# Reading a nanobody interface on a VOC domain-containing protein, one mutation at a time

The target is a VOC domain-containing protein; the sequence shown may be only one domain of it. VOC proteins form a broad superfamily that includes many metal-dependent enzymes.

Target sequence: MILNHVSVGASDVVKAVGFYDSVLSTLSIKRAHYIENIAAAYGENFEFWVGSPCEGKATSSNGAHVAFNAPSKEAVDQFYARAIELGGSCAGKPGLRPEYGEAYYAAFVRDLDGNKIEAVSM

The binder is a nanobody, and both chains are numbered sequentially from their first residue.

Starting binder sequence: DVQLVESGGGLVQAGGSLRLSCAASGFTYGIDFSYWGRQAPGKGREWVSGILEGGGFMAYASSVKGRFTISRDNAKNTLYLQMNNLKPEDTALYYCVKGALIRDPKTGKRRLVEYWGQGTQVTVSS

Modelled complex:
């Protein structure tokens, strides 16, 4: 694997942790650690971080996103539904993406700070 | 033998300033995060401010924003908290926490190791 970890910024870390705890649990991804009011890490190897930026407010880069592996198509559906329920927004409904591969089934949402995230089952 | 030693506490009048230090020794690997907490008499612990090294994350509790500044001196492996415009409600035992992600060489899995200082007393008189 060429990525050690990735991170996204959050304006309200407490709310973001609530969002990511619930949304990532649909993919069987657990919070590894929470540094109160600073950041939370997810995955057994601390692969994904959400936290309060050192400078300025959290922003999201146009064209950037983070894709998480999903164990099933049902998990992709649950990821999407849960994210919308918790105040995220749609960036691509669950479905096949044949242009990426015949079995590529994915959903895209934006989190509470506009960070684009994806769940994908292959 | 990892040790964290806080210093810089004391008695100060409201409106005054103090600078707390947390010096670390005995670490055999890099520190990934550091933060300050406090505990007032008869109350639970309250998080104050912290830094996640390398990730660009830093935050302050709303009660201290604009008055407190966290910083580090990498050469001395020391964490600081500059406290300005102190108020009686800032009276507490202030403690630091430093932690590191370490990788188990056999499994490749990471775990977080945290160390806690014993604290330094800050008392703000009206």
């Amino acid at each position: 694997m060429i990525l050690n970890h990735v991170s996204v910024g959050a304006s309200d870390v407490v709310k973001a942790v609530g969002f990511y705890d619930s949304v990532l649990s649909t993919l069987s991804i657990k919070r590894a650690h929470y540094i109160e009011n600073i950041a939370a890490a997810y995955g057994e190897n601390f692969e994904f971080w959400v936290g309060s930026p050192c400078e300025g407010k959290a922003t999201s880069s146009n064209g950037a996103h983070v894709a998480f592996n999903a164990p099933s198509k049902e998990a992709v559906d649950q990821f999407y539904a849960r994210a919308i329920e918790l105040g995220g927004s749609c960036a691509g409904k669950p479905g096949l993406r044949p242009e990426y591969g015949e079995a590529y089934y994915a959903a895209f949402v934006r989190d509470l700070d506009g960070n684009k995230i994806e769940a994908v089952s292959m | 033998d990892v040790q964290l030693v806080e210093s810089g506490g004391g008695l100060v009048q409201a409106g005054g300033s103090l600078r707390l230090s947390c010096a670390a020794s005995g670490f055999t690997y890099g520190i990934d995060f550091s933060y300050w907490g406090r505990q007032a008499p008869g109350k639970g612990r309250e998080w104050v401010s912290g830094i996640l090294e390398g990730g660009g994350f830093m935050a302050y509790a709303s009660s201290v924003k604009g008055r407190f500044t966290i910083s580090r001196d990498n050469a001395k492996n020391t964490l600081y908290l500059q406290m300005n415009n102190l108020k009686p409600e800032d009276t507490a035992l202030y403690y630091c926490v430093k932690g590191a992600l370490i990788r188990d060489p056999k499994t490749g899995k990471r775990r977080l190791v945290e160390y806690w200082g014993q604290g330094t007393q800050v008392t703000v008189s009206s």

The site combines strand residues (S7, V8, H33, I35, I38, A39, W49, V50, G51) with loop residues (N4, H5, E36, N37, E44, N45, F46, S52, P53, C54). It offers greasy surface around I35, I38, F46 and W49, an acidic spot at E44, and polar backbone at N45, S52 and C54.

In the starting model, the binder's CDR2 lies along W49 to C54, CDR3 covers H33 and the N4/E44–F46 region, and F33 in CDR1 meets I35. The structures and the outcomes below are all computed, not measured, so real binding could behave differently.

## 1. Trial 1: F57M/E114R

After F57M/E114R, the binder is predicted to show a loss in affinity relative to the template, here the starting design, which stays in place. In CDR2, F57 packs against target S7, A39, V50, G51 and S52; in CDR3, E114 hydrogen-bonds to target H33. The variant's pose is too uncertain to show what replaces these contacts, and the two effects can't be separated. Losing the aromatic ring may contribute.

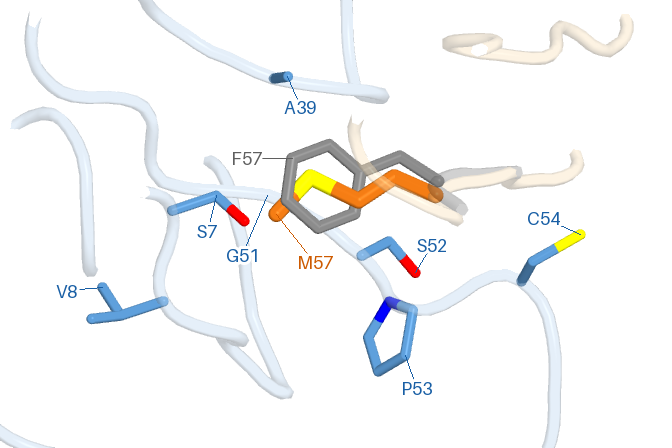
Close-up of F57M, with the old side chain in gray, the new one in orange and target residues including S7, A39, G51 and S52 in blue. The close-ups each come from a single predicted structure, whose polar contacts are dashed; the text goes by what most predictions agree on, which may be fewer bonds.

## 2. Trial 2: F57I

Entry note: the F57I variant is predicted to bind the target less tightly than the template, which is unchanged. This mutation stands alone, so the loss belongs to position 57. Isoleucine is greasy but lacks the flat ring that F57 lays over S7, A39 and V50 to S52 of the target. That is a plausible reason, though the model gives no reliable view of the new contacts.

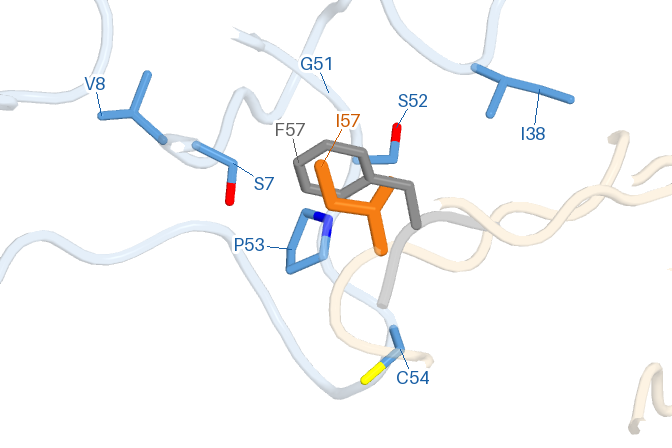
Close-up of F57I near target residues S7, V8, I38, G51 and S52.

## 3. Trial 3: F57P/K109M

Scored the F57P/K109M variant; the predicted verdict is detrimental, and the template stays. K109, in CDR3, forms a salt bridge with target E44, and methionine has no charge with which to keep it. Proline also removes the ring at position 57. Either change could be costly, but the trial doesn't divide the blame, and the new pose is unreliable.

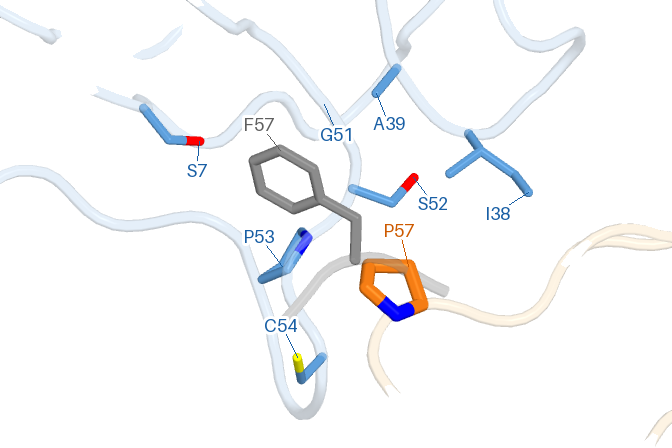
Close-up of F57P near target residues S7, I38, A39, G51 and S52.

## 4. Trial 4: F57M/A59R

Re: F57M/A59R on this binder — it is predicted to bind the target more loosely, so the template holds. A59, in CDR2, is a small residue resting on target I38. Arginine puts a long, charged side chain beside that greasy neighbor, which may suit it poorly. F57M comes along too, and no dependable pose shows which mutation matters more.

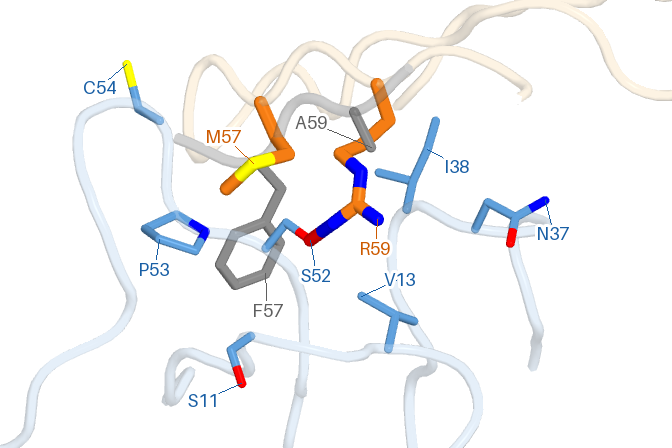
Close-up of F57M and A59R near target residues N37, I38, S52, P53 and C54.

## 5. Trial 5: F57H/R110V

After F57H/R110V, the binder is expected to show a loss in affinity relative to the template, which is kept. R110, in CDR3, hydrogen-bonds to target N4, bonds with N45 and packs on N45 and F46. Valine can't make side-chain hydrogen bonds, a likely cost. Histidine keeps a ring at position 57, but a more polar one. The contacts of the variant remain unclear, as do the separate contributions.

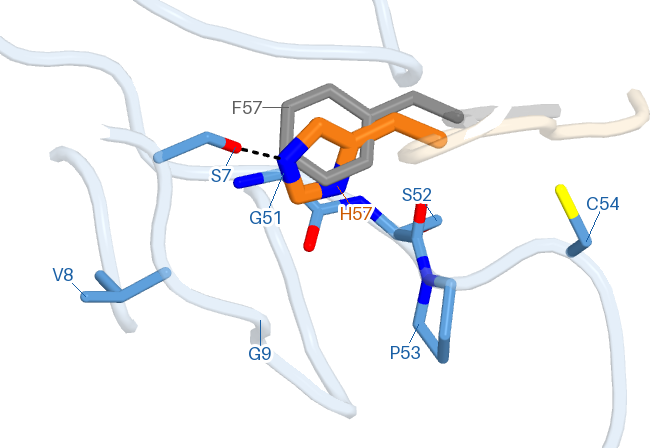
Close-up of F57H near target residues S7, V8, G51, S52 and C54.

## 6. Trial 6: L52E/R110F

Entry note: the L52E/R110F variant is predicted to bind the target less tightly than the template, which remains. L52, in CDR2, packs on target W49, where a charged glutamate is probably a poor substitute. Phenylalanine at 110 could still offer a greasy surface to F46, but not the side-chain hydrogen bonds of R110. The modelled pose is too doubtful to weigh one against the other.

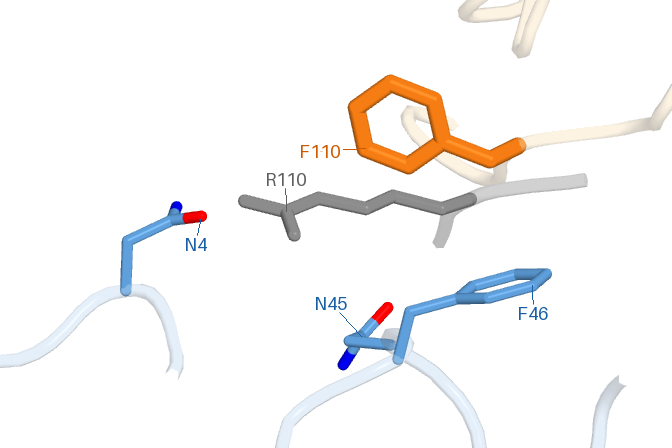
Close-up of R110F near target residues N4, N45 and F46.

## 7. Trial 7: G50E/A59E

Scored the G50E/A59E variant; the predicted verdict is detrimental, and the template stands. Both positions are in CDR2 near target I38: G50 makes only slight contact with it, while A59 packs against it. Two glutamates bring negative charge to a greasy residue with acidic E36 nearby, which probably disfavors them. Their individual effects are unknown, and the variant's own contacts can't be read with confidence.

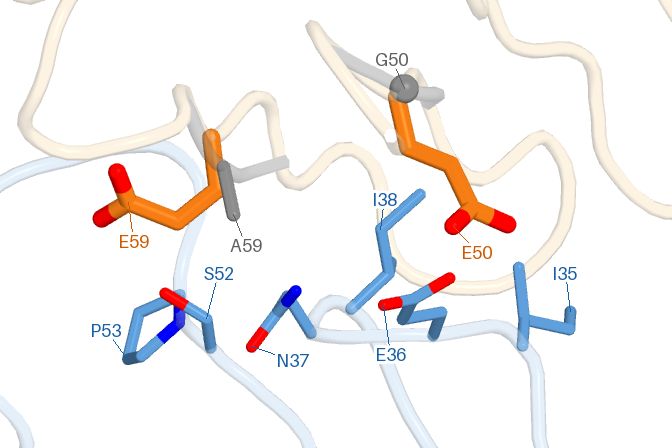
Close-up of G50E and A59E, laid onto the earlier design's pose, near target residues I35, E36, N37 and I38.

## 8. Trial 8: L52V

Re: L52V on this binder — it is predicted to bind the target more tightly, and V52 enters the template. The mutation is alone, so the gain is its own. In CDR2, V52 still packs on target W49, as L52 did, and F57 now also reaches V8. A smaller greasy side chain seems to preserve the contact while letting its neighbor settle a little better.

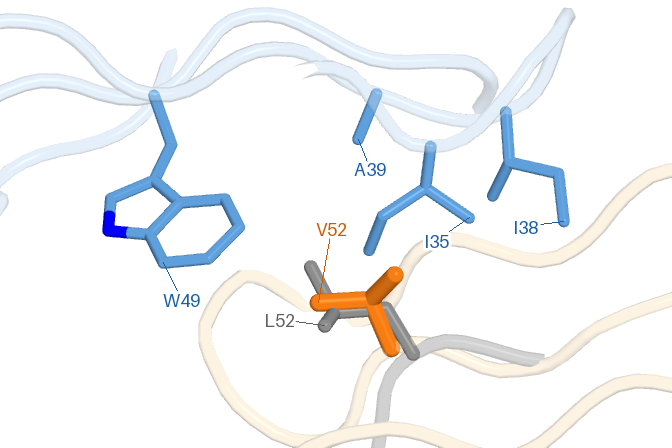
Close-up of L52V near target residues I35, I38, A39 and W49.

## 9. Trial 9: G54L/R110K

After G54L/R110K, the binder is predicted to show a gain in affinity over the template, and both mutations are carried forward. G54, in CDR2, had only a slight contact with target H5. L54 packs on H5 and W49, and its backbone hydrogen-bonds to H5. In CDR3, K110 keeps the bonds to N4 and N45 and the packing on N45 and F46. The added greasy contact at 54 is the likelier source of the gain, though the pair wasn't split.

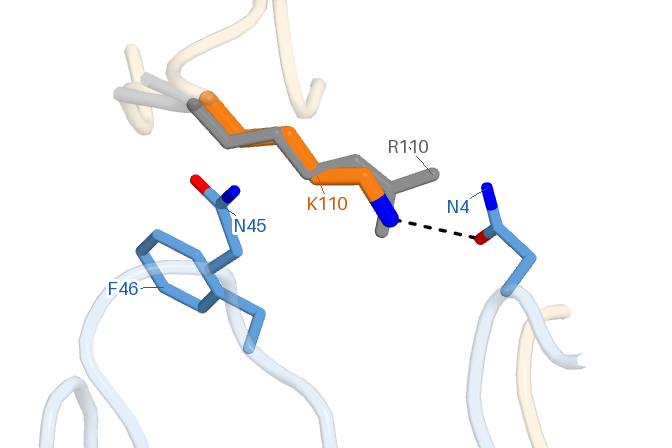
Close-up of R110K near target residues N4, N45 and F46.

## 10. Trial 10: R111E

Entry note: the R111E variant is predicted to bind the target about as tightly as the template, which is retained. R111, in CDR3, only grazes target F46, and E111 has no lasting contact at all. Even a reversal of charge matters little here, presumably because the side chain does so little at the interface.

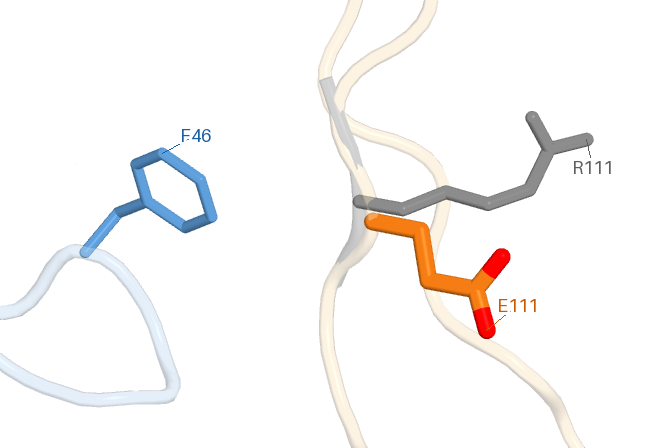
Close-up of R111E near target residue F46.

## 11. Trial 11: L54N/M58F

Scored the L54N/M58F variant; the predicted verdict is detrimental, and the template is unchanged. N54 still packs on target H5 and W49 but loses the backbone hydrogen bond to H5. F58, also in CDR2, keeps a backbone-to-backbone bond with S52 and its packing on C54, but loses a second backbone bond to S52. F57 also lets go of W49. Fewer contacts fit the loss, without showing which mutation drives it.

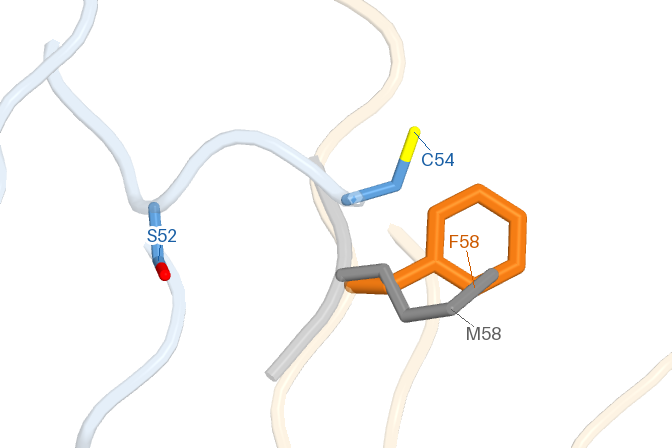
Close-up of M58F near target residues S52 and C54.

## 12. Trial 12: Y35R/G55L

Re: Y35R/G55L on this binder — it is predicted to bind the target more tightly, and both mutations join the template. In CDR1, R35 all but gives up the packing of Y35 on target I35. In CDR2, G55 only grazed S7, whereas L55 packs on W49. I31 joins it there, while V52 and L54 withdraw from W49 and L54 loses its bond to H5. The new leucine on tryptophan may outweigh these losses, but the paired mutations leave that open.

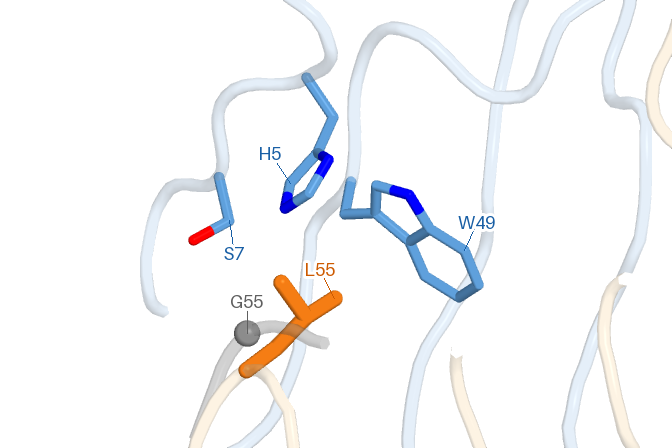
Close-up of G55L near target residues H5, S7 and W49.

## 13. Trial 13: F33R/F57W

After F33R/F57W, the binder is predicted to show a large loss in affinity relative to the template, which stays. F33, in CDR1, packs on target I35, a greasy partner that offers nothing to arginine's charge. Tryptophan at 57 is aromatic but bulkier than phenylalanine, so it may not fit the same space. The new pose is not trustworthy, and the two contributions are tangled.

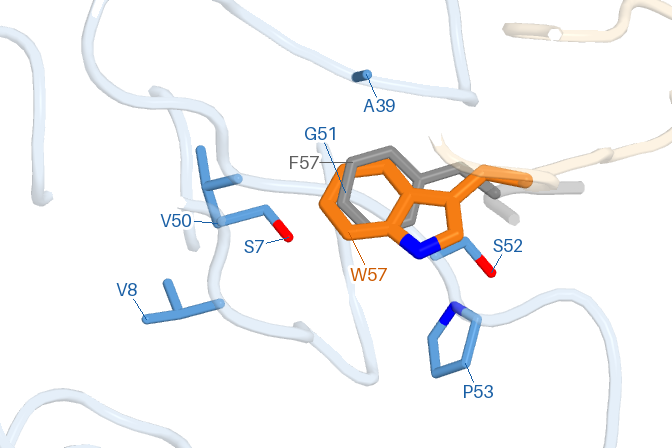
Close-up of F57W near target residues S7, A39, V50, G51 and S52.

## 14. Trial 14: F33L/L101N

Entry note: the F33L/L101N variant is predicted to bind the target less tightly than the template, which is kept. L33 still packs on target I35, and N101, in CDR3, still packs on F46. Elsewhere, I31 leaves W49, A59 leaves I38 and K110 leaves F46. Polar asparagine beside F46 is a reasonable suspect, but F33L is not cleared.

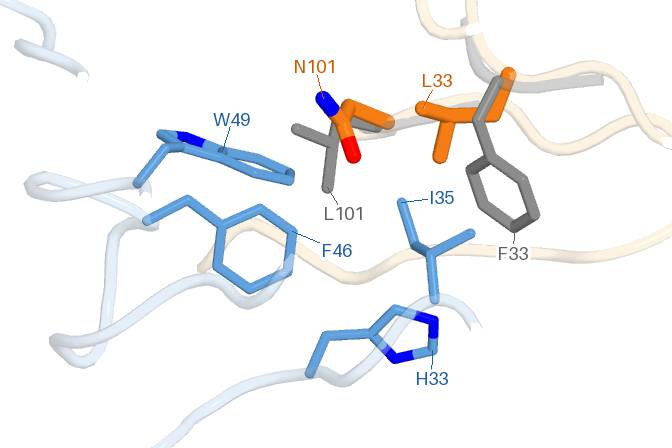
Close-up of F33L and L101N near target residues H33, I35, F46 and W49.

## 15. Trial 15: F33I/L54T/L112V

Scored the F33I/L54T/L112V variant; the predicted verdict is beneficial, and all three mutations enter the template. I33 keeps the packing on target I35, and V112, in CDR3, keeps that on H33 and F46. T54 drops what was already a slight contact with H5. Around them, F57 gains W49, R103 hydrogen-bonds to N45 and K109 packs on E44, while I31 leaves W49. Smaller greasy side chains may let the surroundings fit more closely, but credit can't be assigned to any one of the three.

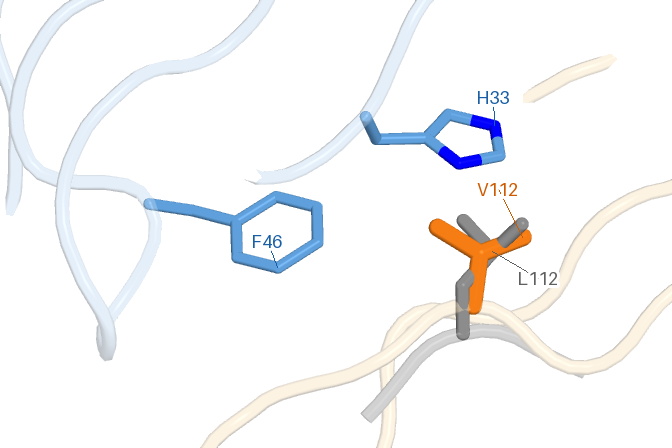
Close-up of L112V near target residues H33 and F46.

## 16. Trial 16: F57N

Re: F57N on this binder — it is predicted to bind the target much more loosely, and the template stays. The mutation is alone, so this large loss traces to position 57. N57 keeps packing on target G51 and S52 and gains a side-chain hydrogen bond to the backbone of S52, but gives up S7, A39, W49 and V50. One polar bond evidently doesn't make up for the lost greasy contact.

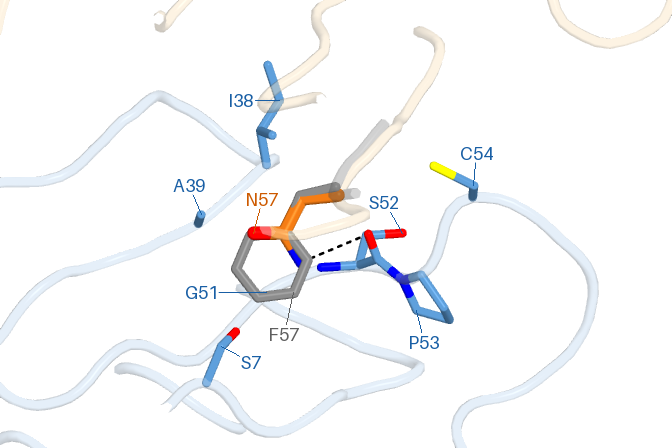
Close-up of F57N near target residues S7, I38, A39, G51 and S52.

## 17. Trial 17: I33L/R111F

After I33L/R111F, the binder is predicted to show parity in affinity with the template, which is retained. L33 packs on target I35 and adds W49, while F111 still only grazes F46. Against that, L101 leaves W49, R103 loses its bond to N45 and K109 its packing on E44. Gains and losses may roughly cancel.

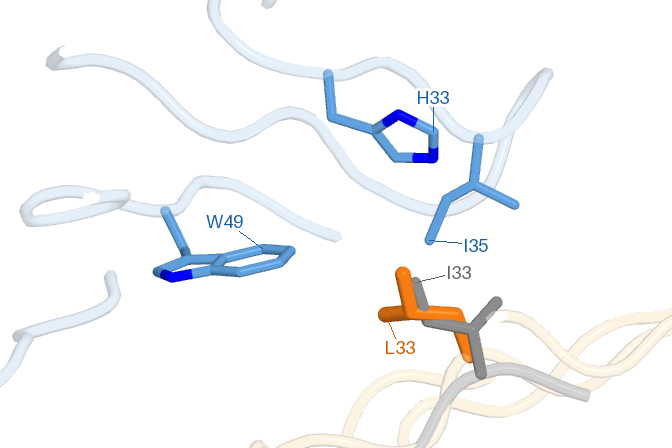
Close-up of I33L near target residues H33, I35 and W49.

## The best design

The best design is the one from trial 15, predicted to bind far more tightly than the starting binder. It differs by F33I, Y35R, L52V, G54T, G55L, R110K and L112V, and its modelled interface carries moderate confidence.

Final binder sequence: DVQLVESGGGLVQAGGSLRLSCAASGFTYGIDISRWGRQAPGKGREWVSGIVETLGFMAYASSVKGRFTISRDNAKNTLYLQMNNLKPEDTALYYCVKGALIRDPKTGKKRVVEYWGQGTQVTVSS

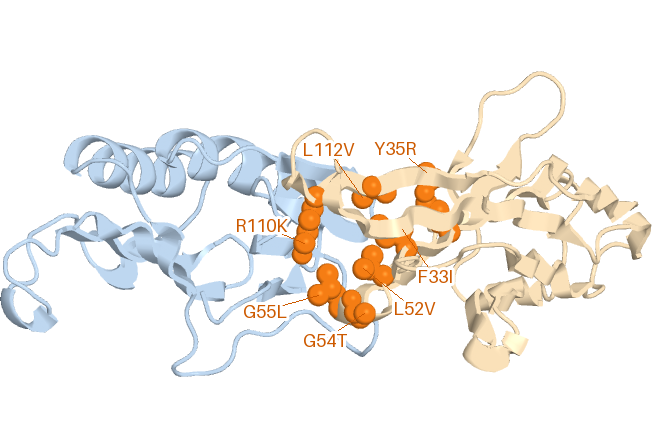
The whole final complex, with the target in pale blue, the binder in pale orange and the side chains that differ from the start as orange spheres.

## What this target wants from a binder

The predictions favor phenylalanine at binder position 57 above all. Isoleucine and asparagine each lose on their own, and methionine, proline, histidine and tryptophan all appear in losing variants, though with partners. The position appears to want an aromatic, greasy side chain of just this size.

Around it, the predictions favor compact greasy residues. Valine at 52 is a gain by itself. Leucine at 55 against target W49, and isoleucine at 33 and valine at 112 against I35, H33 and F46, arrive in winning combinations, so their separate worth is less certain. Leucine at 33 looks tolerable beside R111F, but it also appears in a losing pair. At 59, small alanine suits I38; both charged replacements lose, always in company.

In CDR3, the models favor a positive, hydrogen-bonding side chain at 110, where lysine serves well near N4 and N45, and lysine at 109 facing acidic E44. Position 111 matters little, and 54 accepts different residues depending on its surroundings.

The things to avoid are polar replacements for F57 and, more tentatively, charge against I35, I38 or W49, and the loss of positive charge near E44.